Client: The target is NADH dehydrogenase subunit E from Roseobacteraceae: MKRMMAAASAGLVLTLGACIAPPEGVNPEDVQEYKLAAASIGCEMATEADFQPVELQAGLTREQSTGITSYLLSKGEAERLPGGGVKLTTGACS

The starting minibinder is: GFEEELERYFRELLKMMNELLRVLEEKIREAEPGSERHKMLLKFKQNVTVFSDREVFARMIERRGRSRLRETAEQIRDMLRNMYAAI

Here is the predicted structure of the unmutated complex.
């Protein structure tokens, strides 16, 4: 029963499959650097101003940063904040 | 060479960051604890503190490319100016 629940959890990933692909122009290292930069400033990007230091540290454009944010949200590795913005919930932020 | 140039840009940015940190500390003491302004100021302090670490700056340049040292320093300067305007 518990092992079948784990398999069912894998099935839930398919319901989100339409938006799981990495953003255009972004490689896995870019995603990793984004996550590390976000962790360095406390895992939360509550305002526009919080994204700038992440983008500078990771060497990302705003478009790449926005795409990575959406990607992590679709994978459940980030959450929307009540007042807007996002909080990472994976890696060093878990 | 590159190391001397990196040190020169960082030293200049560090002066700006130290000045901003002094102002941030004053503004944080004046702001109402728990207010949105207080939270914003604490976040700015955290961000500036990260960029004031030489190792962070050096890694950032290596990742972005050594030829982008001047451009990167200018972008950090712009970020610091935006923070000044917001406080």
């Amino acid at each position: 029963m518990k092992r079948m629940m784990a398999a069912a959890s894998a099935g839930l990933v398919l319901t989100l499959g339409a938006c799981i692909a990495p953003p255009e122009g972004v490689n896995p290292e870019d995603v990793q650097e984004y996550k590390l930069a976000a962790a360095s400033i406390g895992c939360e990007m509550a305002t526009e101003a919080d994204f700038q230091p992440v983008e500078l540290q990771a060497g990302l454009t705003r478009e790449q940063s926005t795409g990575i944010t959406s990607y992590l949200l679709s994978k459940g590795e980030a959450e929307r904040l009540p007042g807007g913005g996002v909080k990472l919930t994976t890696g060093a932020c878990s | 060479g590159f190391e001397e140039e990196l040190e020169r840009y960082f030293r200049e940015l560090l002066k700006m960051m130290n000045e901003l940190l002094r102002v941030l500390e004053e503004k944080i003491r004046e702001a109402e604890p728990g207010s949105e302004r207080h939270k914003m100021l604490l976040k700015f302090k955290q961000n500036v503190t990260v960029f004031s670490d030489r190792e962070v700056f050096a890694r950032m340049i290596e990742r972005r490319g050594r030829s982008r040292l001047r451009e990167t320093a200018e972008q950090i300067r712009d970020m610091l100016r935006n923070m000044y305007a917001a406080i």

Consultant: All structures and binding effects here are computed predictions rather than measurements.

Client: Does F to Y at position 51 undermine what the starting design already does well?

Consultant: Yes, it severely undermines predicted binding. Both rings rest against the target's P53, L56 and Q57, and tyrosine adds a hydrogen bond to the P53 backbone. Elsewhere, binder M79 loses target L56, and binder K43 trades its bond to target I41 for a salt bridge with D50. Accommodating the hydroxyl may disturb the surrounding fit.

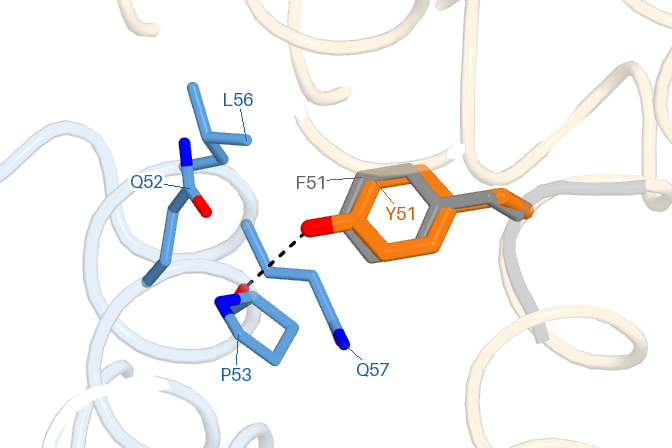
F to Y at position 51, with the old side chain gray, the new one orange, and target Q52, P53, L56 and Q57 blue. These views use one predicted model apiece and draw its polar contacts as dashes; the discussion ignores those that don't recur across predictions.

Client: Should I expect R to A at position 63 to boost binding?

Consultant: No, expect a steep decline. Arginine forms a salt bridge with target D30, lies against E33 and A58, and hydrogen-bonds to the A58 backbone. Alanine keeps none of this, presumably because it is too short and cannot make those polar contacts.

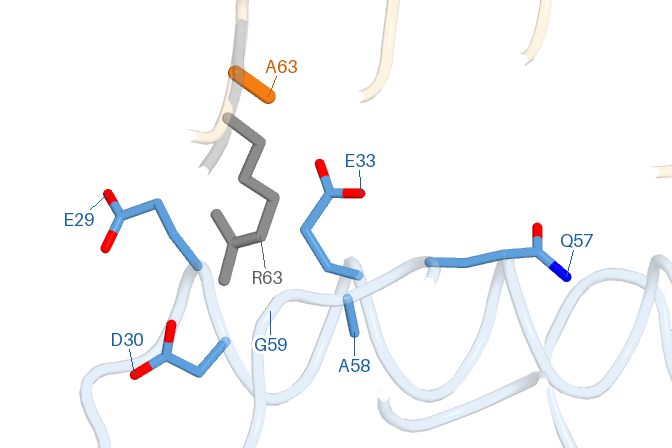
R to A at position 63, near target D30, E33 and A58.

Client: True or false: the variant with K to D at position 43 would outperform the best design so far.

Consultant: False, it is predicted to underperform. Lysine donates hydrogen bonds to the backbone of target I41 and E44 and touches D50. Aspartate loses those bonds and brings a negative charge close to D50, which probably repels it.

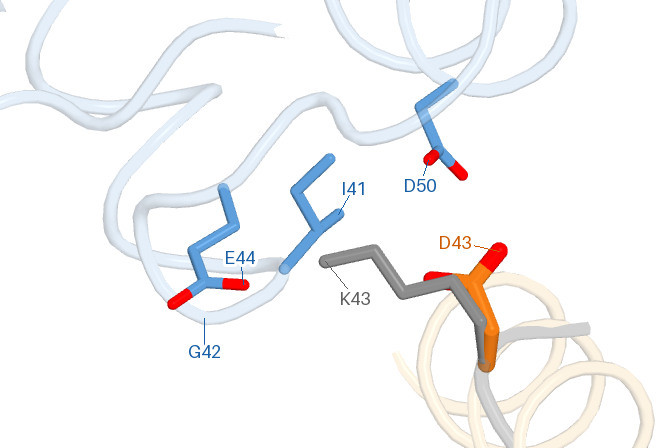
K to D at position 43, near target I41, E44 and D50.

Client: Say what K to R at position 43, with Q to R at position 75, does to the interaction.

Consultant: It loosens the modelled interaction. Binder R43 forms a salt bridge with target D50 but lacks lysine's backbone bonds. Position 75 touches target L56 either way, and binder R64 gains a bond to that residue's backbone. This variant cannot separate the two swaps.

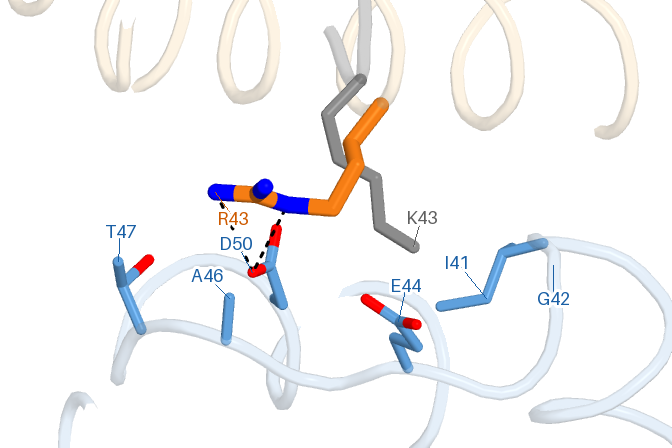
K to R at position 43, near target I41, E44 and D50.

Client: Do Q to N at position 46 and N to W at position 47 undermine the best design so far?

Consultant: No, predicted binding keeps pace. The shorter N46 largely withdraws from target I41, while tryptophan keeps position 47's contacts with target I41 and P53 and adds D50. Binder K43 exchanges both backbone bonds for a salt bridge with D50. Gains and losses may cancel.

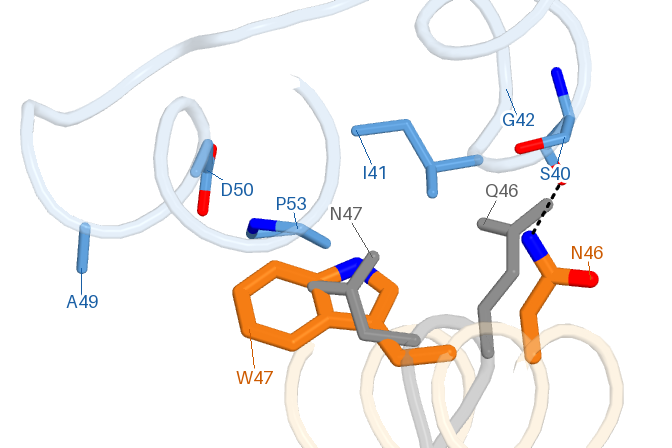
Q to N at position 46 and N to W at position 47, near target I41, D50 and P53.

Client: Should I expect a boost from K to I at position 43 with N to Y at position 47?

Consultant: No, expect a large decline. Tyrosine stays against target I41 and P53 and hydrogen-bonds to D50, but isoleucine retains none of lysine's contacts. Losing lysine is a plausible cause, though tyrosine may contribute.

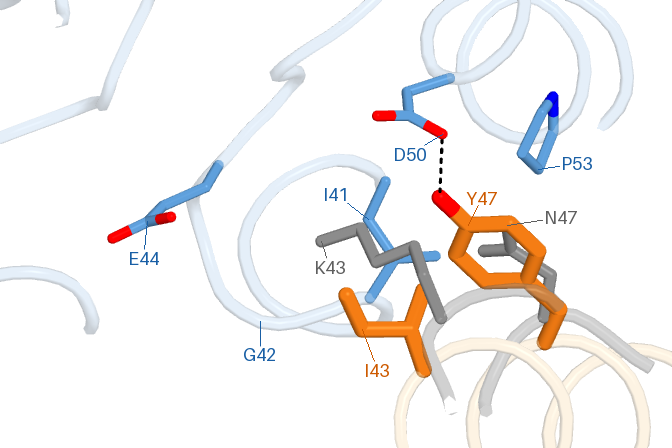
K to I at position 43 and N to Y at position 47, near target I41, D50 and P53.

Client: True or false: R to N at position 64 would outperform the starting design.

Consultant: True, it is predicted to bind better, and it becomes the best design so far. Arginine only grazes target E55, L56 and G59, whereas asparagine hydrogen-bonds to the L56 backbone. A compact amide seems to suit that spot. Binder N47 also gains a bond to target D50, and binder V50 shifts from target S40 to Q57.

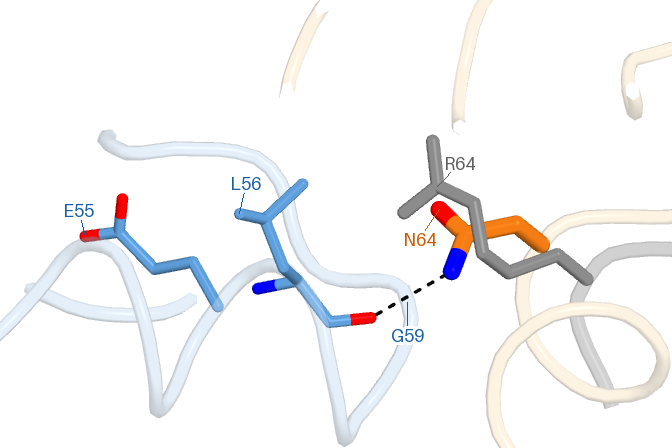
R to N at position 64, near target E55, L56 and G59.

Client: With N64 carried forward, say what Q to R at position 46 plus N to T at position 64 does.

Consultant: It greatly loosens the predicted interaction. Binder R46 keeps target I41 and adds G42 and a bond to the S40 backbone, but threonine loses the L56 bond. Neighbouring contacts also rearrange, with binder K43 and N47 losing their bonds to target I41 and D50, respectively. Either swap could be responsible.

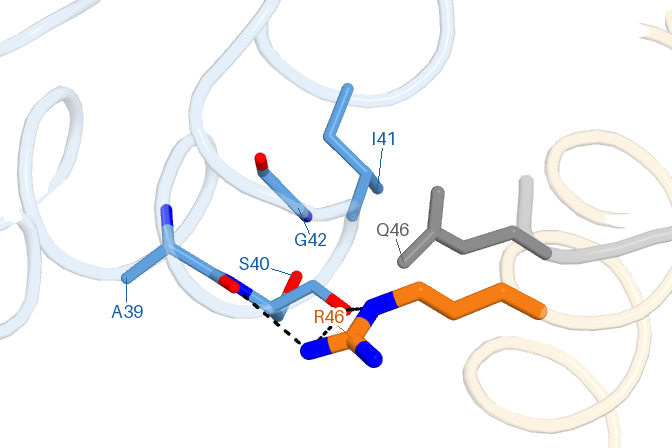
Q to R at position 46, near target S40, I41 and G42.

Client: Does V to S at position 56 undermine the best design so far?

Consultant: No, it keeps pace in the predictions. Valine only brushes target Q57, and serine makes no lasting contact, so little seems to be at stake. Binder V50 picks up target S40 and I41 without evident benefit. Valine stays.

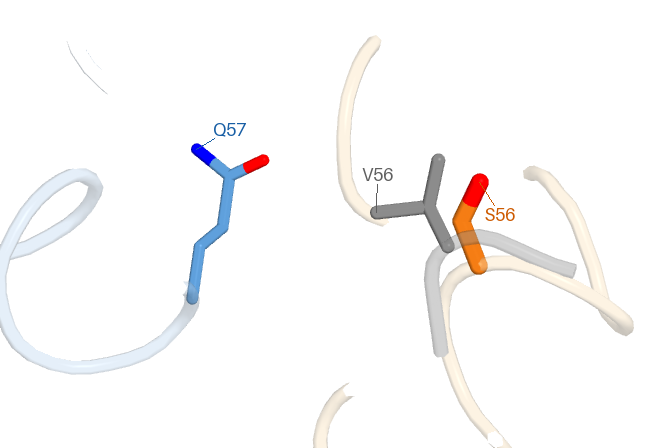
V to S at position 56, near target Q57.

Client: Should I expect N to I at position 47, with I to M at position 76, to boost binding?

Consultant: Yes, a boost is predicted, and both swaps carry forward. Binder I47 gives up asparagine's bond to target D50 and nestles against I41 as well as P53, while binder V50 returns from target Q57 to S40. Position 76 only skims target L56 before and after. Matching a nonpolar side chain to a nonpolar patch may explain the gain, but neither swap is tested alone.

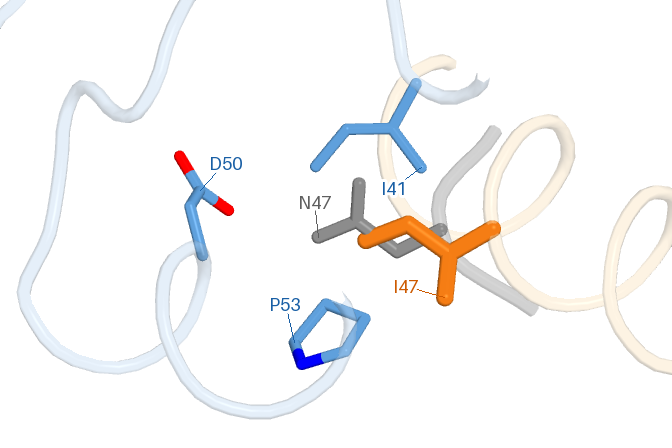
N to I at position 47, near target I41, D50 and P53.

Client: True or false: K to R at position 43 with R to H at position 63 would outperform that design.

Consultant: False, it is expected to underperform. Binder R43 keeps the backbone bonds to target I41 and E44 this time and forms a salt bridge with D50. At position 63, histidine loses arginine's salt bridges, now to both target E29 and D30, and its A58 backbone bond. It still touches E33 and A58, and hydrogen-bonds to E33.

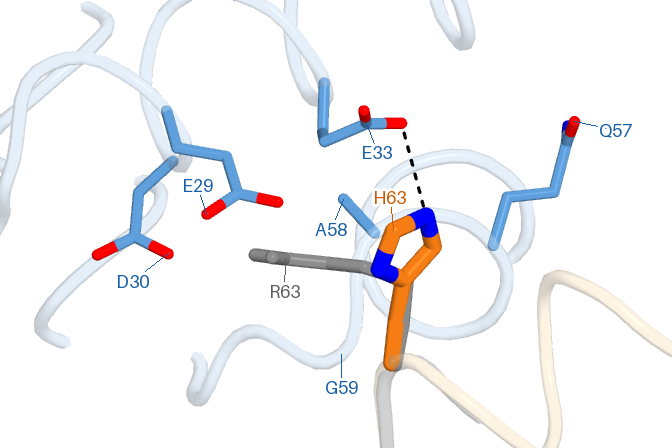
R to H at position 63, near target E29, D30, E33 and A58.

Client: Say what Y to R at position 9 and V to T at position 50 do to the interaction.

Consultant: Nothing notable; the modelled interaction holds. Neither residue at position 9 engages the target. Threonine, similar in shape to valine, stays against target S40 and adds a bond to its backbone, which may only repay the cost of taking a hydroxyl out of water. Neither swap is kept.

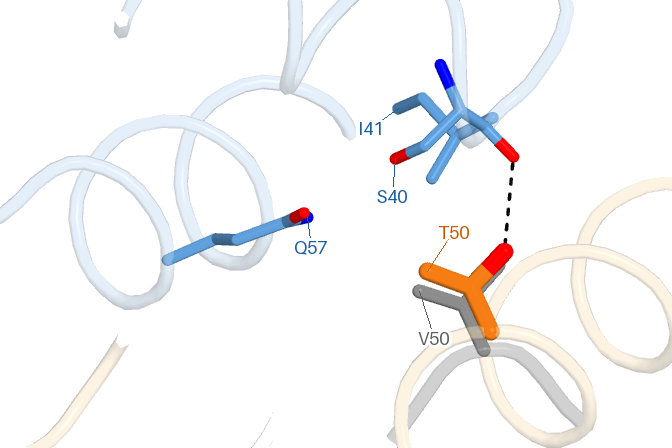
V to T at position 50, near target S40, I41 and Q57.

Client: Does R to H at position 63 alone undermine the best design so far?

Consultant: No, predicted binding keeps pace, though arginine stays. Histidine's bond to target E33 and its contact with E33 and A58 apparently make up for the lost salt bridges. That points to R43 as the liability in the earlier pairing with H63, although its contacts don't explain why.

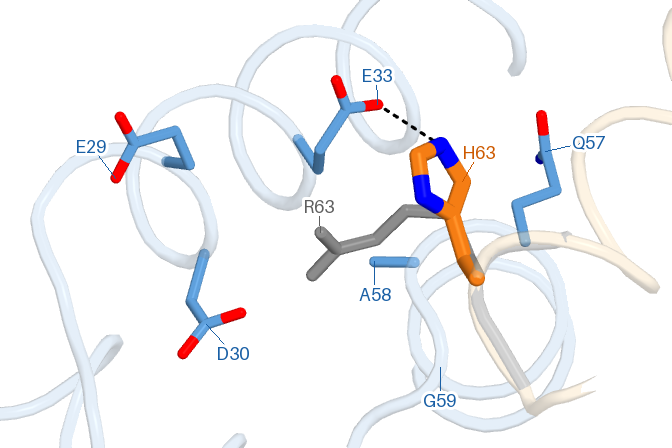
R to H at position 63, beside target E29, D30, E33 and A58.

Client: Should I expect a boost from R to N at position 63 with N to L at position 64?

Consultant: No, expect a sharp decline. Binder N63 loses the salt bridges and scarcely reaches target E33 and Q57, while leucine's side chain cannot hydrogen-bond to the target's L56 backbone. Binder M76 settles against L56, but that seems too little to replace two neighbouring polar anchors.

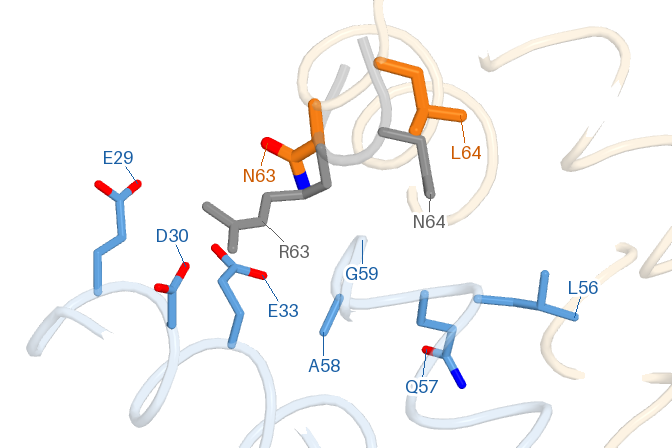
R to N at position 63 and N to L at position 64, near target D30, E33, L56 and A58.

Client: True or false: K to P at position 15 with M to V at position 76 would outperform the best design so far.

Consultant: False, the two are predicted to tie, so neither swap is kept. Position 15 has no lasting target contact either way, and valine, like methionine, only grazes target L56. Proline tends to disrupt helices, however, so the tie is no assurance about folding.

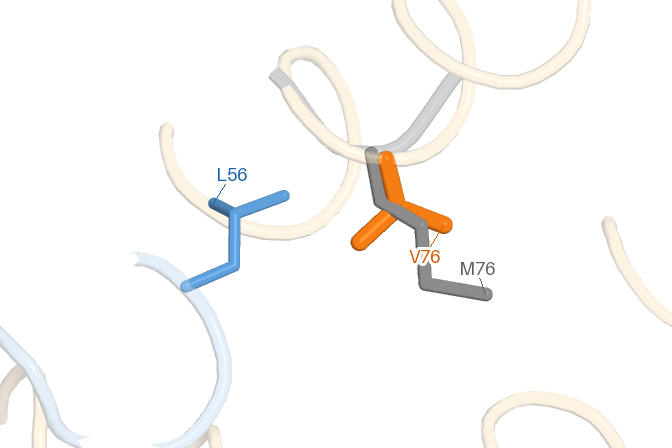
M to V at position 76, near target L56.

Client: Say what R to L at position 59 does to the interaction.

Consultant: Nothing notable; the computed interaction holds, and arginine stays. Leucine loses the salt bridge to target E33 and offers no replacement. That bridge appears dispensable, perhaps because binder R63 already engages the same acidic patch.

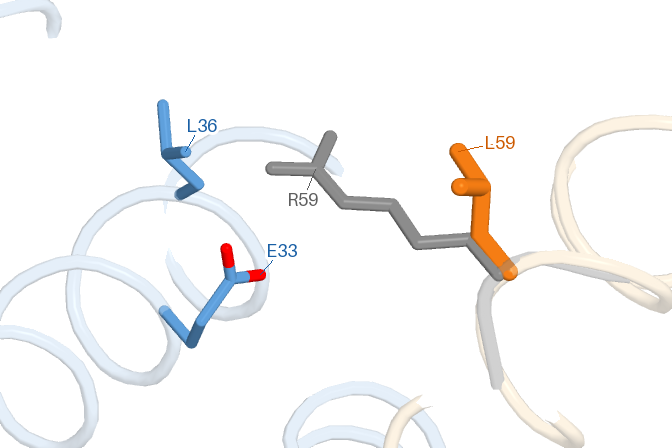
R to L at position 59, near target E33 and L36.

Client: Which design is best overall?

Consultant: The one with N to I at position 47, R to N at position 64 and I to M at position 76. It is predicted to bind far better than the start, with a confidently modelled interface: GFEEELERYFRELLKMMNELLRVLEEKIREAEPGSERHKMLLKFKQIVTVFSDREVFARMIERNGRSRLRETAEQMRDMLRNMYAAI

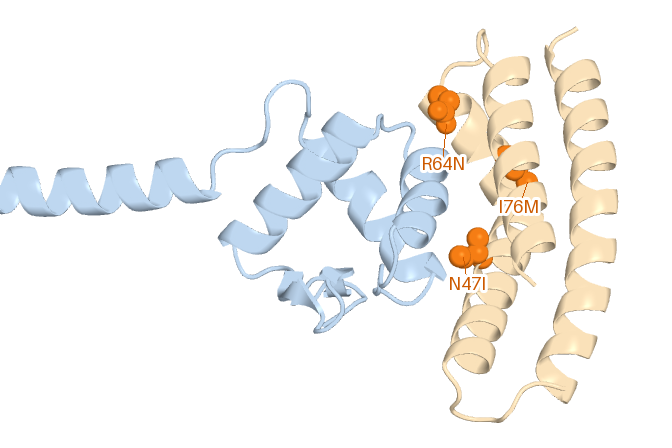
The final complex, with the target pale blue, the binder pale orange, and side chains that differ from the start as orange spheres.

Client: What does this target want from a binder?

Consultant: The predictions favor a nonpolar centre flanked by polar anchors. Binder I47, F51, M60 and M79 cover the target's I41, P53 and L56, though those two methionines are never varied. Around them, the preference is for lysine at 43 near target I41, E44 and D50, asparagine at 64 for the target's L56 backbone, and arginine or histidine at 63 against target E33 and A58. Binder positions 50, 56, 59 and 76 tolerate the swaps tried.

The predictions argue against tyrosine at 51, alanine at 63, and aspartate or probably arginine at 43. Paired swaps that remove N64 also fare much worse. An extra hydrogen bond or salt bridge does not reliably improve predicted binding, so weigh each against the contacts it displaces.